# Reading a nanobody interface, one substitution at a time

The target, a domain or whole chain of an alternate signal-mediated exported protein from Georgenia muralis: MGTESWEDESPDAVDPDWDPATDKLVPGDTVTLTVPVAVTAVGKNLAGRIHLDRMAFDTAGFGPNFTVAYDVAPAPEAGVIDEADGSVSFLRDDMIDDEIDATGTVTFALSSAASLDEAESATALLSNAKFVTTQLRPTQP

The starting binder, a 114-residue nanobody: QVQLVESGGGLVQAEGSLRLSCLVSGDHLFRLPMGWYRQAPGKQREFVARIRIRGGTNYADSVRGRFTISKDNSKKTLYLQMGSLQPEDTAVYYCRLDTYPPYWGQGTQVTVSS

Predicted complex (target, then binder):
């Protein structure tokens, strides 16, 4: 069972709970999503990368006032590569098990200099946060 | 706008210690994941240490046990405490926000003499 959770990590937040159905970002807010990630790798030559789906955010058009960061924290003994960009890469043959369990974390930070329009646009993007696996294909000789 | 400013580098004898600092400008950036990277002459930039979003740390094998990364959110400053320094630790050390896009500092030179 995977249960995601949202936290308000704004500097002055009194209540750390964040309800994505009702709460809205305002300038200066920081919120963090934590989600369990499980991937089953089938296929001897399968290689992949677990990462945040950035295409939903690449078209947002925000300037420096809205920042997204993520990481994937693999379970110990997963036999995977922890990448500098926060993603995790794997080759099936290097894995200890054929399942990868990890915790995905995404932080959304909105500058206090952001406009209310930027805050509204950023709020609309929070629901786009999801972790995906992209298949990596080695170059064939 | 977004600036990371490293300080604390210098010349130190082998087995010595240094503490590097990285000050982050920008009010929305101080809670984001950050790390230290280094580049020795003629080599590619390599990972040294990182603090994850939830505060967990990760270190390159070559520095584990000798270096400690920490962050002071109230001062918006990332630290790297380097102990038991060896000549192979000589490099330019860079602070980085591990964000999209990433942001890099200008680097600070650490030179360890034998």
């Amino acid at each position: 069972m995977g249960t995601e959770s949202w936290e308000d990590e704004s500097p002055d937040a009194v209540d750390p709970d964040w309800d994505p159905a009702t709460d809205k970002l305002v300038p200066g807010d920081t919120v963090t999503l934590t989600v369990p990630v499980a991937v089953t790798a089938v296929g001897k030559n399968l290689a992949g990368r677990i990462h945040l789906d950035r295409m939903a955010f690449d078209t947002a058009g925000f300037g420096p006032n809205f920042t997204v960061a993520y990481d994937v924290a693999p379970a110990p003994e997963a036999g995977v590569i922890d990448e500098a960009d926060g993603s995790v890469s794997f080759l099936r043959d290097d894995m200890i098990d054929d399942e990868i369990d990890a915790t995905g974390t995404v932080t959304f930070a909105l500058s206090s200099a952001a406009s209310l329009d930027e805050a509204e646009s950023a709020t609309a993007l929070l629901s786009n946060a999801k972790f995906v696996t992209t298949q990596l294909r080695p170059t064939q000789p | 706008q977004v600036q990371l400013v490293e300080s604390g580098g210098g010349l130190v004898q082998a087995e010595g210690s240094l503490r590097l600092s990285c000050l982050v400008s920008g009010d929305h950036l101080f809670r984001l994941p950050m790390g230290w990277y280094r580049q020795a002459p003629g080599k590619q930039r390599e990972f040294v240490a990182r603090i994850r979003i939830r505060g967990g740390t990760n270190y390159a094998d070559s520095v584990r046990g000798r270096f400690t990364i920490s962050k002071d959110n109230s001062k918006k400053t990332l630290y790297l405490q380097m102990g038991s320094l060896q000549p192979e630790d000589t490099a330019v050390y860079y602070c980085r926000l591990d964000t999209y896009p990433p942001y890099w500092g200008q680097g600070t030179q650490v030179t360890v003499s034998s």

Residues are numbered sequentially along each chain, with no antibody numbering scheme. The site is mostly strand, taking in the target's Thr67 to Pro74 and Thr105 to Thr107, with loops alongside. Threonines and small nonpolar side chains lie near acids such as Glu9, Asp71 and Asp82.

Every structure here is a prediction, and every statement about binding is inferred from those structures, with nothing measured. Each mutant carries one substitution and is compared with the incumbent, the best design so far.

## 1. What does I53P do in CDR2?

The binder's Ile53 packs against the target's Tyr70, Asp71 and Thr105 to Thr107, and its backbone hydrogen-bonds to Asp71. The proline mutant is predicted to bind more weakly, and the model cannot place it with confidence. Proline has no backbone NH and a different shape, so it probably disturbs both the bond and the packing.

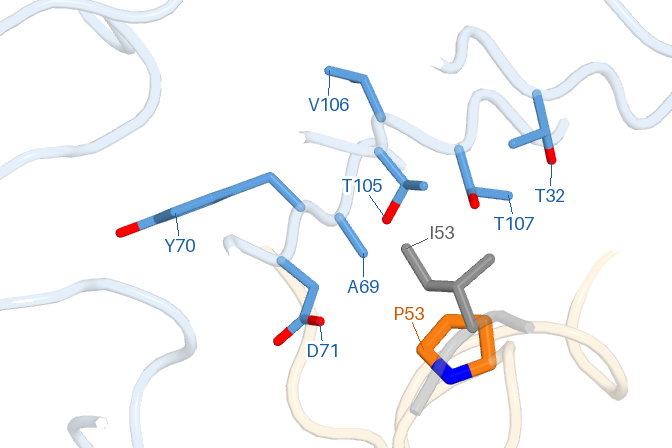
I53P, with the old side chain in gray, the new one in orange, and target residues including Tyr70, Asp71 and Thr107 in blue. Only one of the repeated predictions is pictured each time, with dashes for its possible hydrogen bonds; the discussion ignores those that don't recur across predictions.

## 2. How does Y100T fare in CDR3?

The binder's Tyr100 rests on the target's Arg54 and Tyr70 and shares a backbone hydrogen bond with Val68. The predicted effect is neutral, so the incumbent stays. Threonine keeps the backbone bond and hydrogen-bonds to the target's Arg54, perhaps offsetting the lost Tyr70 contact.

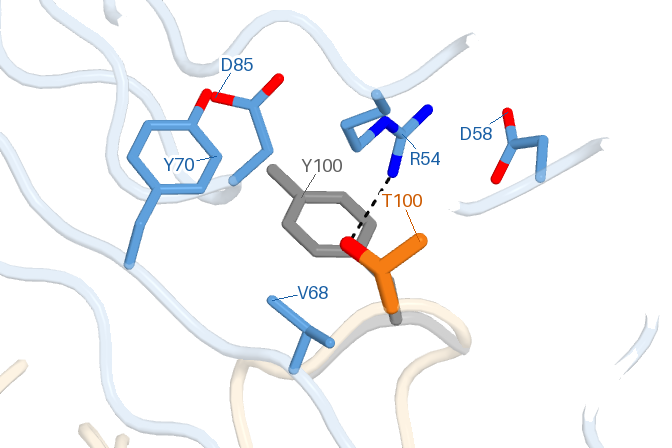
Y100T beside the target's Arg54, Val68 and Tyr70.

## 3. What follows from R31N?

Arg31, in the binder's CDR1, hydrogen-bonds to the backbone of the target's Glu9. With asparagine, predicted binding is about the same, and the substitution is not kept. Asn31 makes no lasting contact, which suggests that bond contributes little in this design.

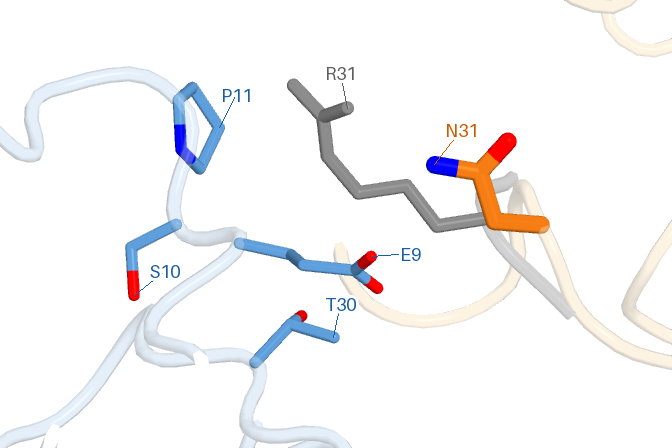
R31N near the target's Glu9, Ser10 and Pro11.

## 4. How does the model take P33N?

The binder's Pro33 sits against the target's Ala69. This mutant is less likely to bind, by the model, and settles into no reliable pose. A compact, nonpolar ring plausibly suits alanine's methyl group better than a polar amide does, and may also hold CDR1 in shape.

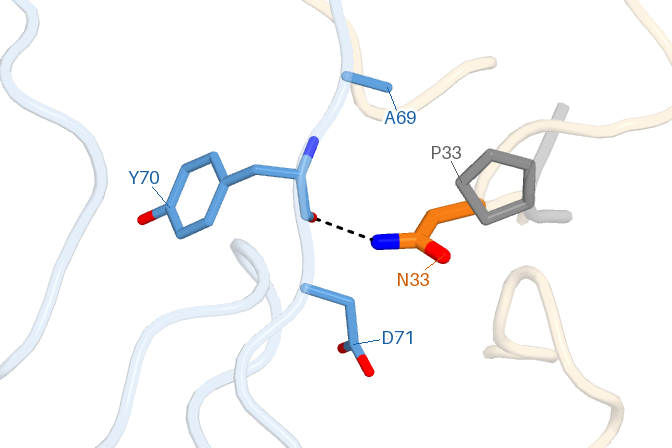
P33N by the target's Ala69, Tyr70 and Asp71.

## 5. What comes of D98L?

Asp98, in the binder's CDR3, only grazes the target's Ala69 and Ala84. The mutant is predicted to bind more tightly and becomes the incumbent. Leucine is just as peripheral, but the binder's Arg50 gains a salt bridge to the target's Asp82. Removing a negative charge near an acidic surface may help, and could leave Arg50 freer to pair with it.

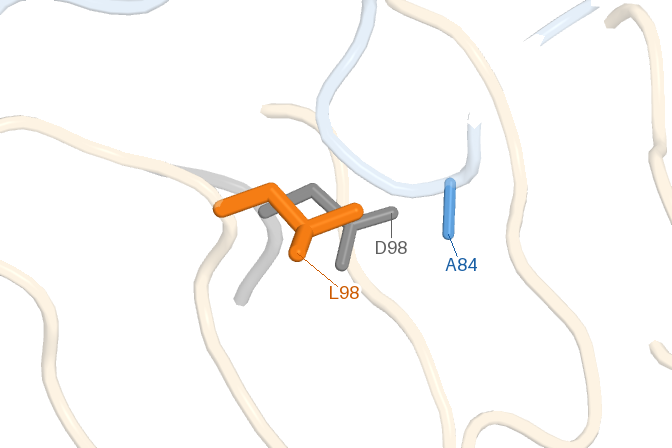
D98L with the target's Ala84.

## 6. And what of P101E?

The binder's Pro101 brushes the target's Gly63, Phe66 and Thr67. Here the predicted effect is negative, and the incumbent stands. Glutamate finds no stable partner, and the binder's Arg52 loses a hydrogen bond to the target's Val72 backbone. The cost may come from adding an acid or from loosening CDR3.

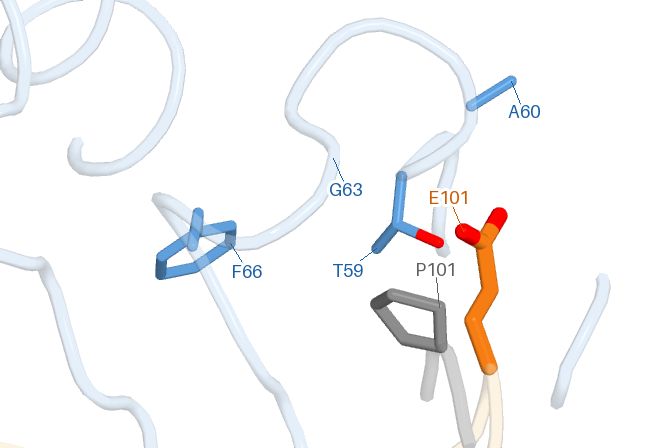
P101E near the target's Gly63 and Phe66.

## 7. Where does L29R lead?

Leu29, in the binder's CDR1, leans on the target's Thr67. The arginine mutant is predicted to bind more weakly and is set aside. Arg29 lies against the target's Pro11 instead, while the binder's His28 leaves Ala109 to Ser111. Trading a nonpolar contact on the strand for a long, charged side chain probably seats the loop less well.

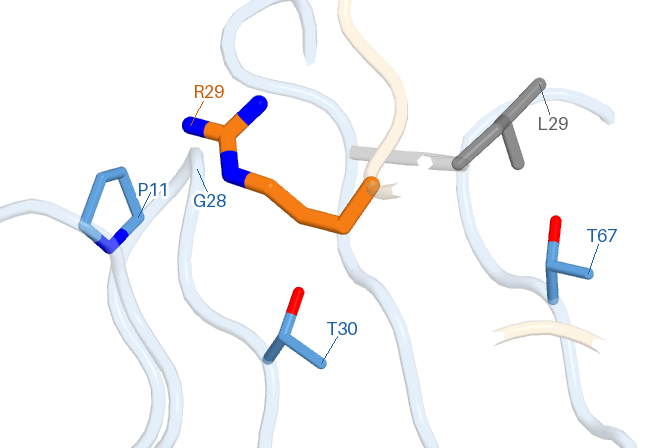
L29R with the target's Pro11, Thr30 and Thr67.

## 8. What does D27N do to CDR1?

The binder's Asp27 initially hydrogen-bonded to the target's Ser111 and Ser112, but has no consistent partner in the incumbent. The mutant is more likely to bind, by the model, and takes over.

Asn27 hydrogen-bonds to the target's Thr67. The binder's Phe30 now touches Glu9, and Arg31 forms a salt bridge with Glu9 and packs on Thr32. His28 leaves Ala109 to Ser111 here too, so that loss alone is unlikely to explain the L29R result. A neutral amide that can donate hydrogen bonds seems to let the loop settle more favorably.

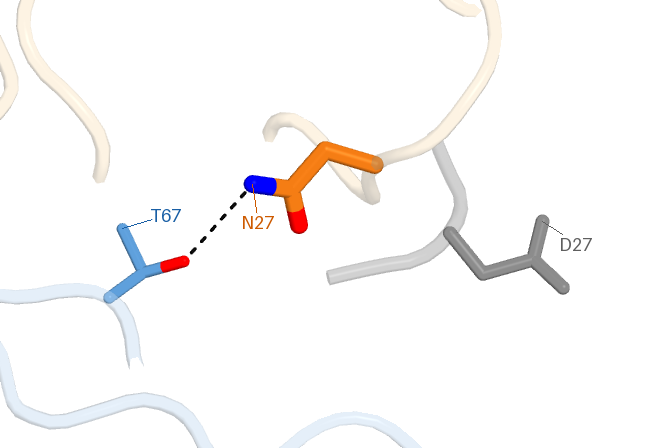
D27N by the target's Thr67, with the old binder laid onto the new pose.

## 9. How does Y100L compare?

The binder's Tyr100 now packs against the target's Arg54, Val68 and Tyr70, still with its backbone bond to Val68. The predicted effect is positive, making this the new incumbent. Leucine has the same partners, so contacts alone do not explain the gain. Given the neutral threonine result, the aromatic ring appears dispensable, and a midsized nonpolar side chain may simply fit best.

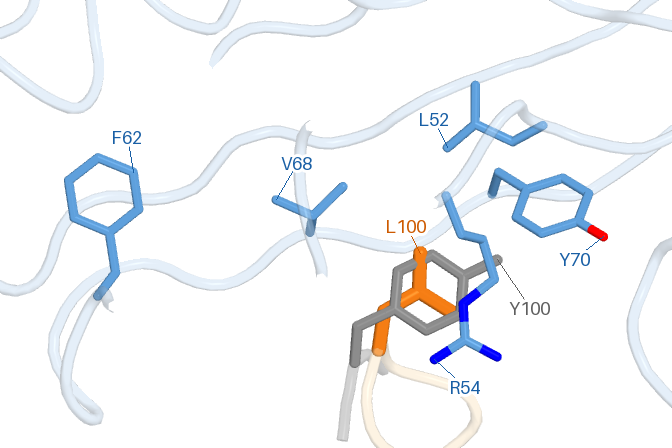
Y100L among the target's Leu52, Arg54, Val68 and Tyr70.

## 10. What happens with T99Y?

Next door, the binder's Thr99 lies against the target's Thr67. The tyrosine mutant is predicted to bind far more weakly and is dropped. No dependable pose emerges. There is probably too little room for a ring so close to the backbone bond at position 100.

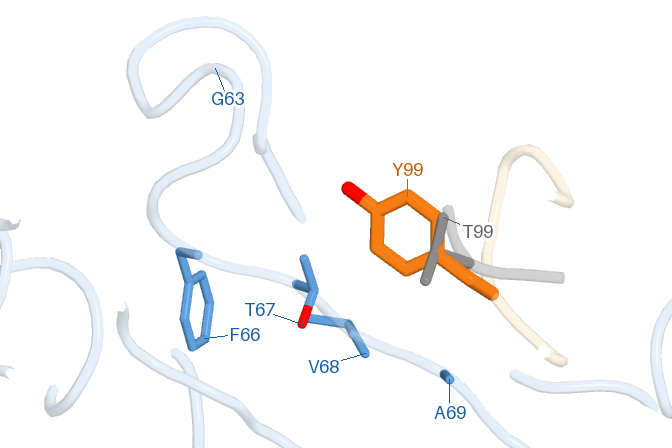
T99Y facing the target's Thr67, Val68 and Ala69.

## 11. What does the model make of R52K?

The binder's Arg52 lies along the target's Asp71 and Ala73 and forms a salt bridge with Asp82. Predicted binding is essentially unchanged, so arginine stays. Lysine misses Ala73 but preserves the Asp71 contact and the bridge, suggesting that either positive side chain can do this job.

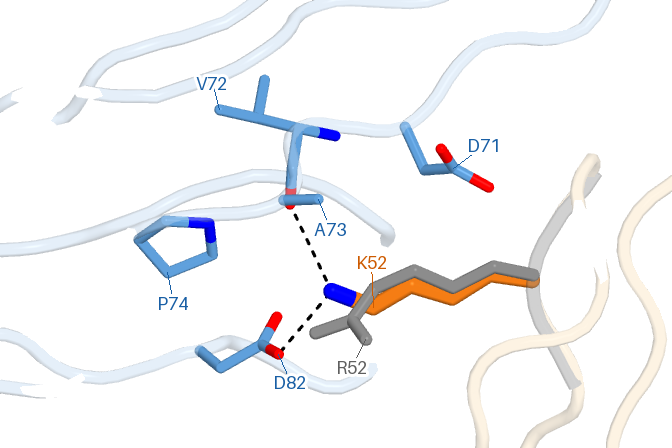
R52K alongside the target's Asp71, Ala73 and Asp82.

## 12. What about R50K?

The binder's Arg50 also pairs with the target's Asp82, and hydrogen-bonds to the Glu83 backbone. This mutant is predicted to bind more tightly and replaces the incumbent. Lysine retains both interactions and adds packing against Ala84. Its slimmer tip may fit more closely against this turn of the target.

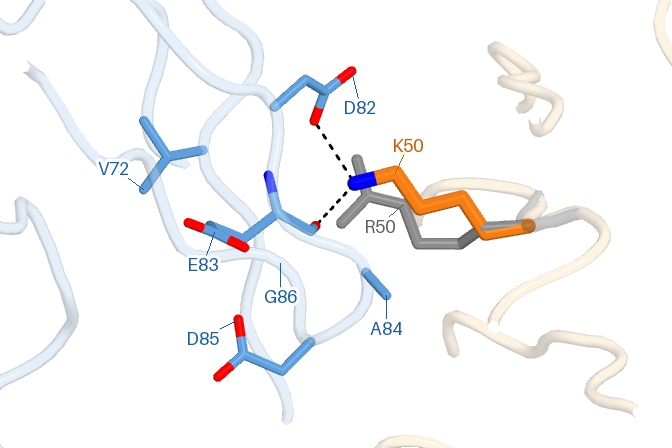
R50K next to the target's Asp82, Glu83 and Ala84.

## 13. How does P33R play out?

The binder's Pro33 still rests on the target's Ala69. With arginine, the design is much less likely to bind, by the model, and its placement becomes uncertain. Nearby target acids evidently do not make a positive charge welcome everywhere. As with asparagine, losing the small, rigid, nonpolar ring is the likely trouble.

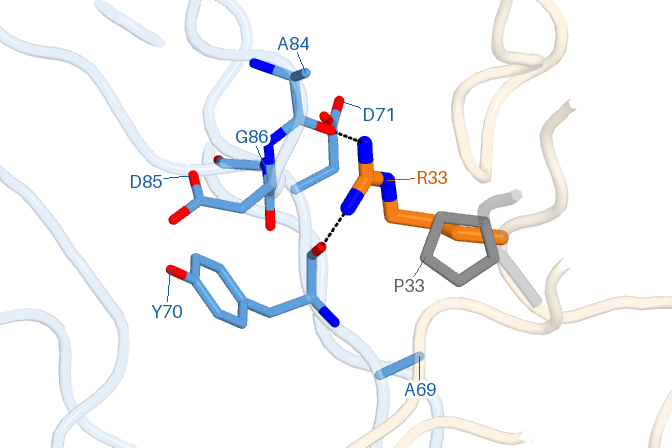
P33R near the target's Ala69, Asp71 and Asp85.

## 14. What changes with L32T?

The binder's Leu32 spans the target's Thr67 and Thr107. The predicted effect is strongly negative, and the incumbent holds. Threonine touches Ala69 instead, and CDR1 loses several contacts that arrived with D27N, including the Asn27 bond to Thr67. Leucine's longer nonpolar reach probably anchors the whole loop.

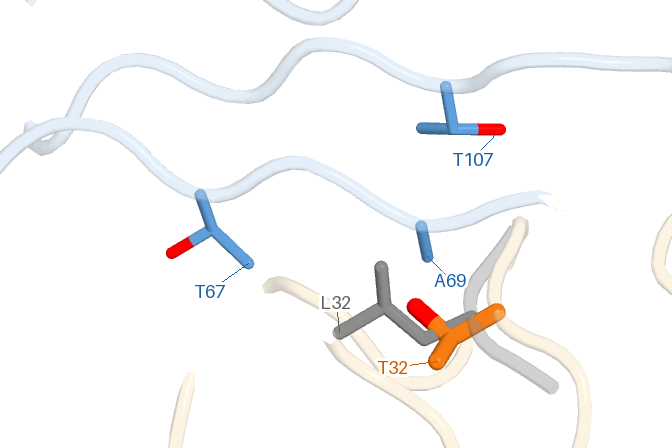
L32T with the target's Thr67, Ala69 and Thr107.

## 15. Where does H28Q leave things?

By now the binder's His28 only skims the target's Thr30 and Ala109. The mutant is predicted to bind about as well and is not carried forward. Glutamine makes the same faint contacts, as might be expected of a polar residue at the rim.

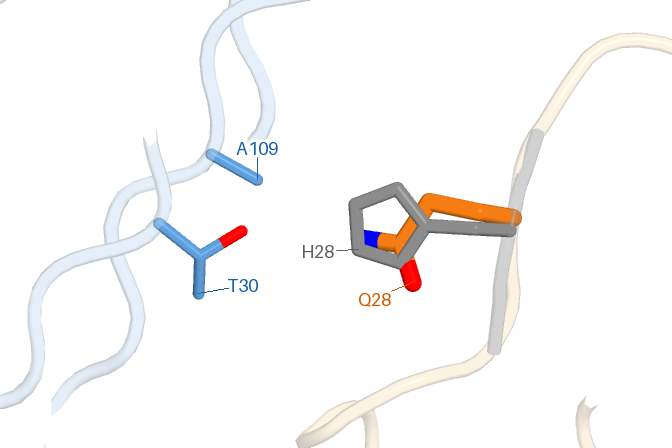
H28Q near the target's Thr30 and Ala109.

## 16. What is the effect of I53F?

The binder's Ile53 nestles against the target's Tyr70, Asp71, Thr105 and Val106, with its backbone bonded to Asp71. The phenylalanine mutant is predicted to bind much more weakly, so isoleucine remains. The ring lies against Glu9, Thr32 and Thr107 instead, the backbone bond disappears, and CDR1 contacts reshuffle. Taken with I53P, this suggests that the spot needs isoleucine's shape as well as a nonpolar side chain.

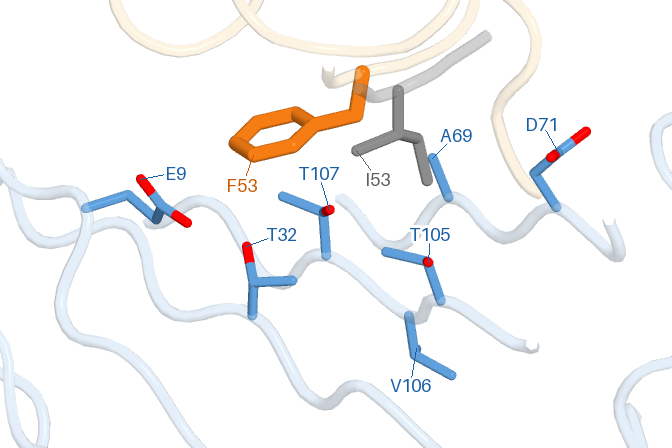
I53F with the target's Glu9, Thr32, Asp71 and Thr107.

## 17. What does R52L do?

The binder's Arg52 still touches the target's Asp71 and Ala73 and bridges to Asp82. By the model, the leucine mutant is far less likely to bind, and it is discarded. Leu52 keeps the Asp71 contact but cannot form the salt bridge, and the binder's Lys50 loses its bond to Glu83. Since lysine was tolerated at 52, positive charge looks like the essential feature.

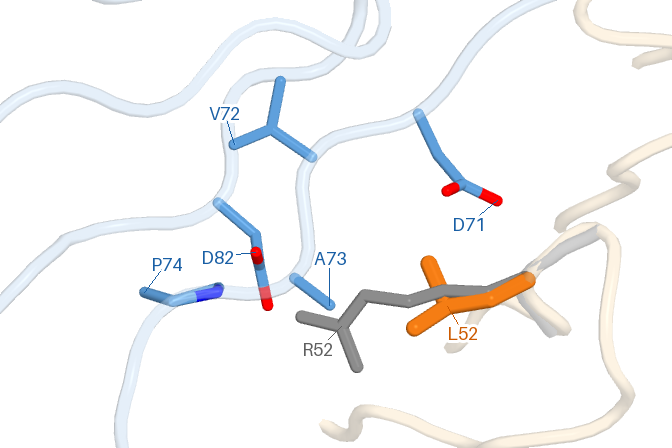
R52L beside the target's Asp71, Ala73 and Asp82.

## What does this target want?

The best design combines D27N, R50K, D98L and Y100L: QVQLVESGGGLVQAEGSLRLSCLVSGNHLFRLPMGWYRQAPGKQREFVAKIRIRGGTNYADSVRGRFTISKDNSKKTLYLQMGSLQPEDTAVYYCRLLTLPPYWGQGTQVTVSS

It is predicted to bind far more tightly than the starting nanobody, and the model is confident in its interface.

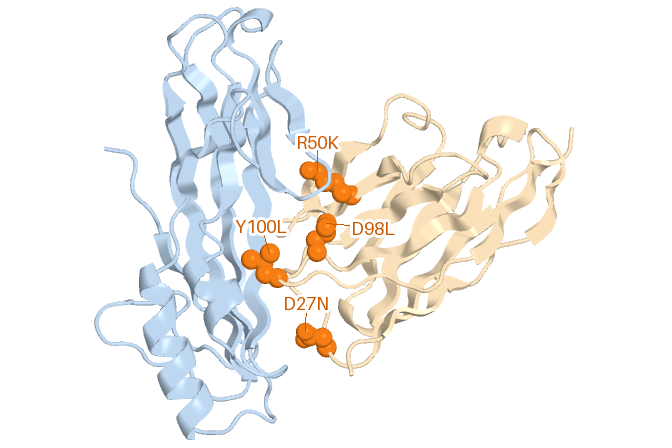
The final complex, with the target in pale blue, the binder in pale orange and the side chains that differ from the start as orange spheres.

The predictions favor closely fitted side chains across the target's strands. The binder's Leu32 covers Thr67 and Thr107, Pro33 meets Ala69, and Ile53 packs between Tyr70 and Val106, while Thr99 seems to need to stay small. Backbone hydrogen bonds from binder positions 53 and 100 reach the target's Asp71 and Val68, with leucine the preferred side chain at 100.

They also favor positive charge aimed at the target's Asp82: lysine at binder position 50, and arginine or lysine at 52. In the final model, the binder's Asn58 also bonds to Asp82, and its framework residues Tyr37 and Phe47 rest on Ala84. Neutral residues are preferred to aspartate at 27 and 98, while position 28 accepts histidine or glutamine.

Going by the predictions, a binder should avoid aromatic bulk at 53 and 99, proline at 53, polar replacements at 32 and 33, arginine at 29, glutamate at 101 and loss of the charge at 52.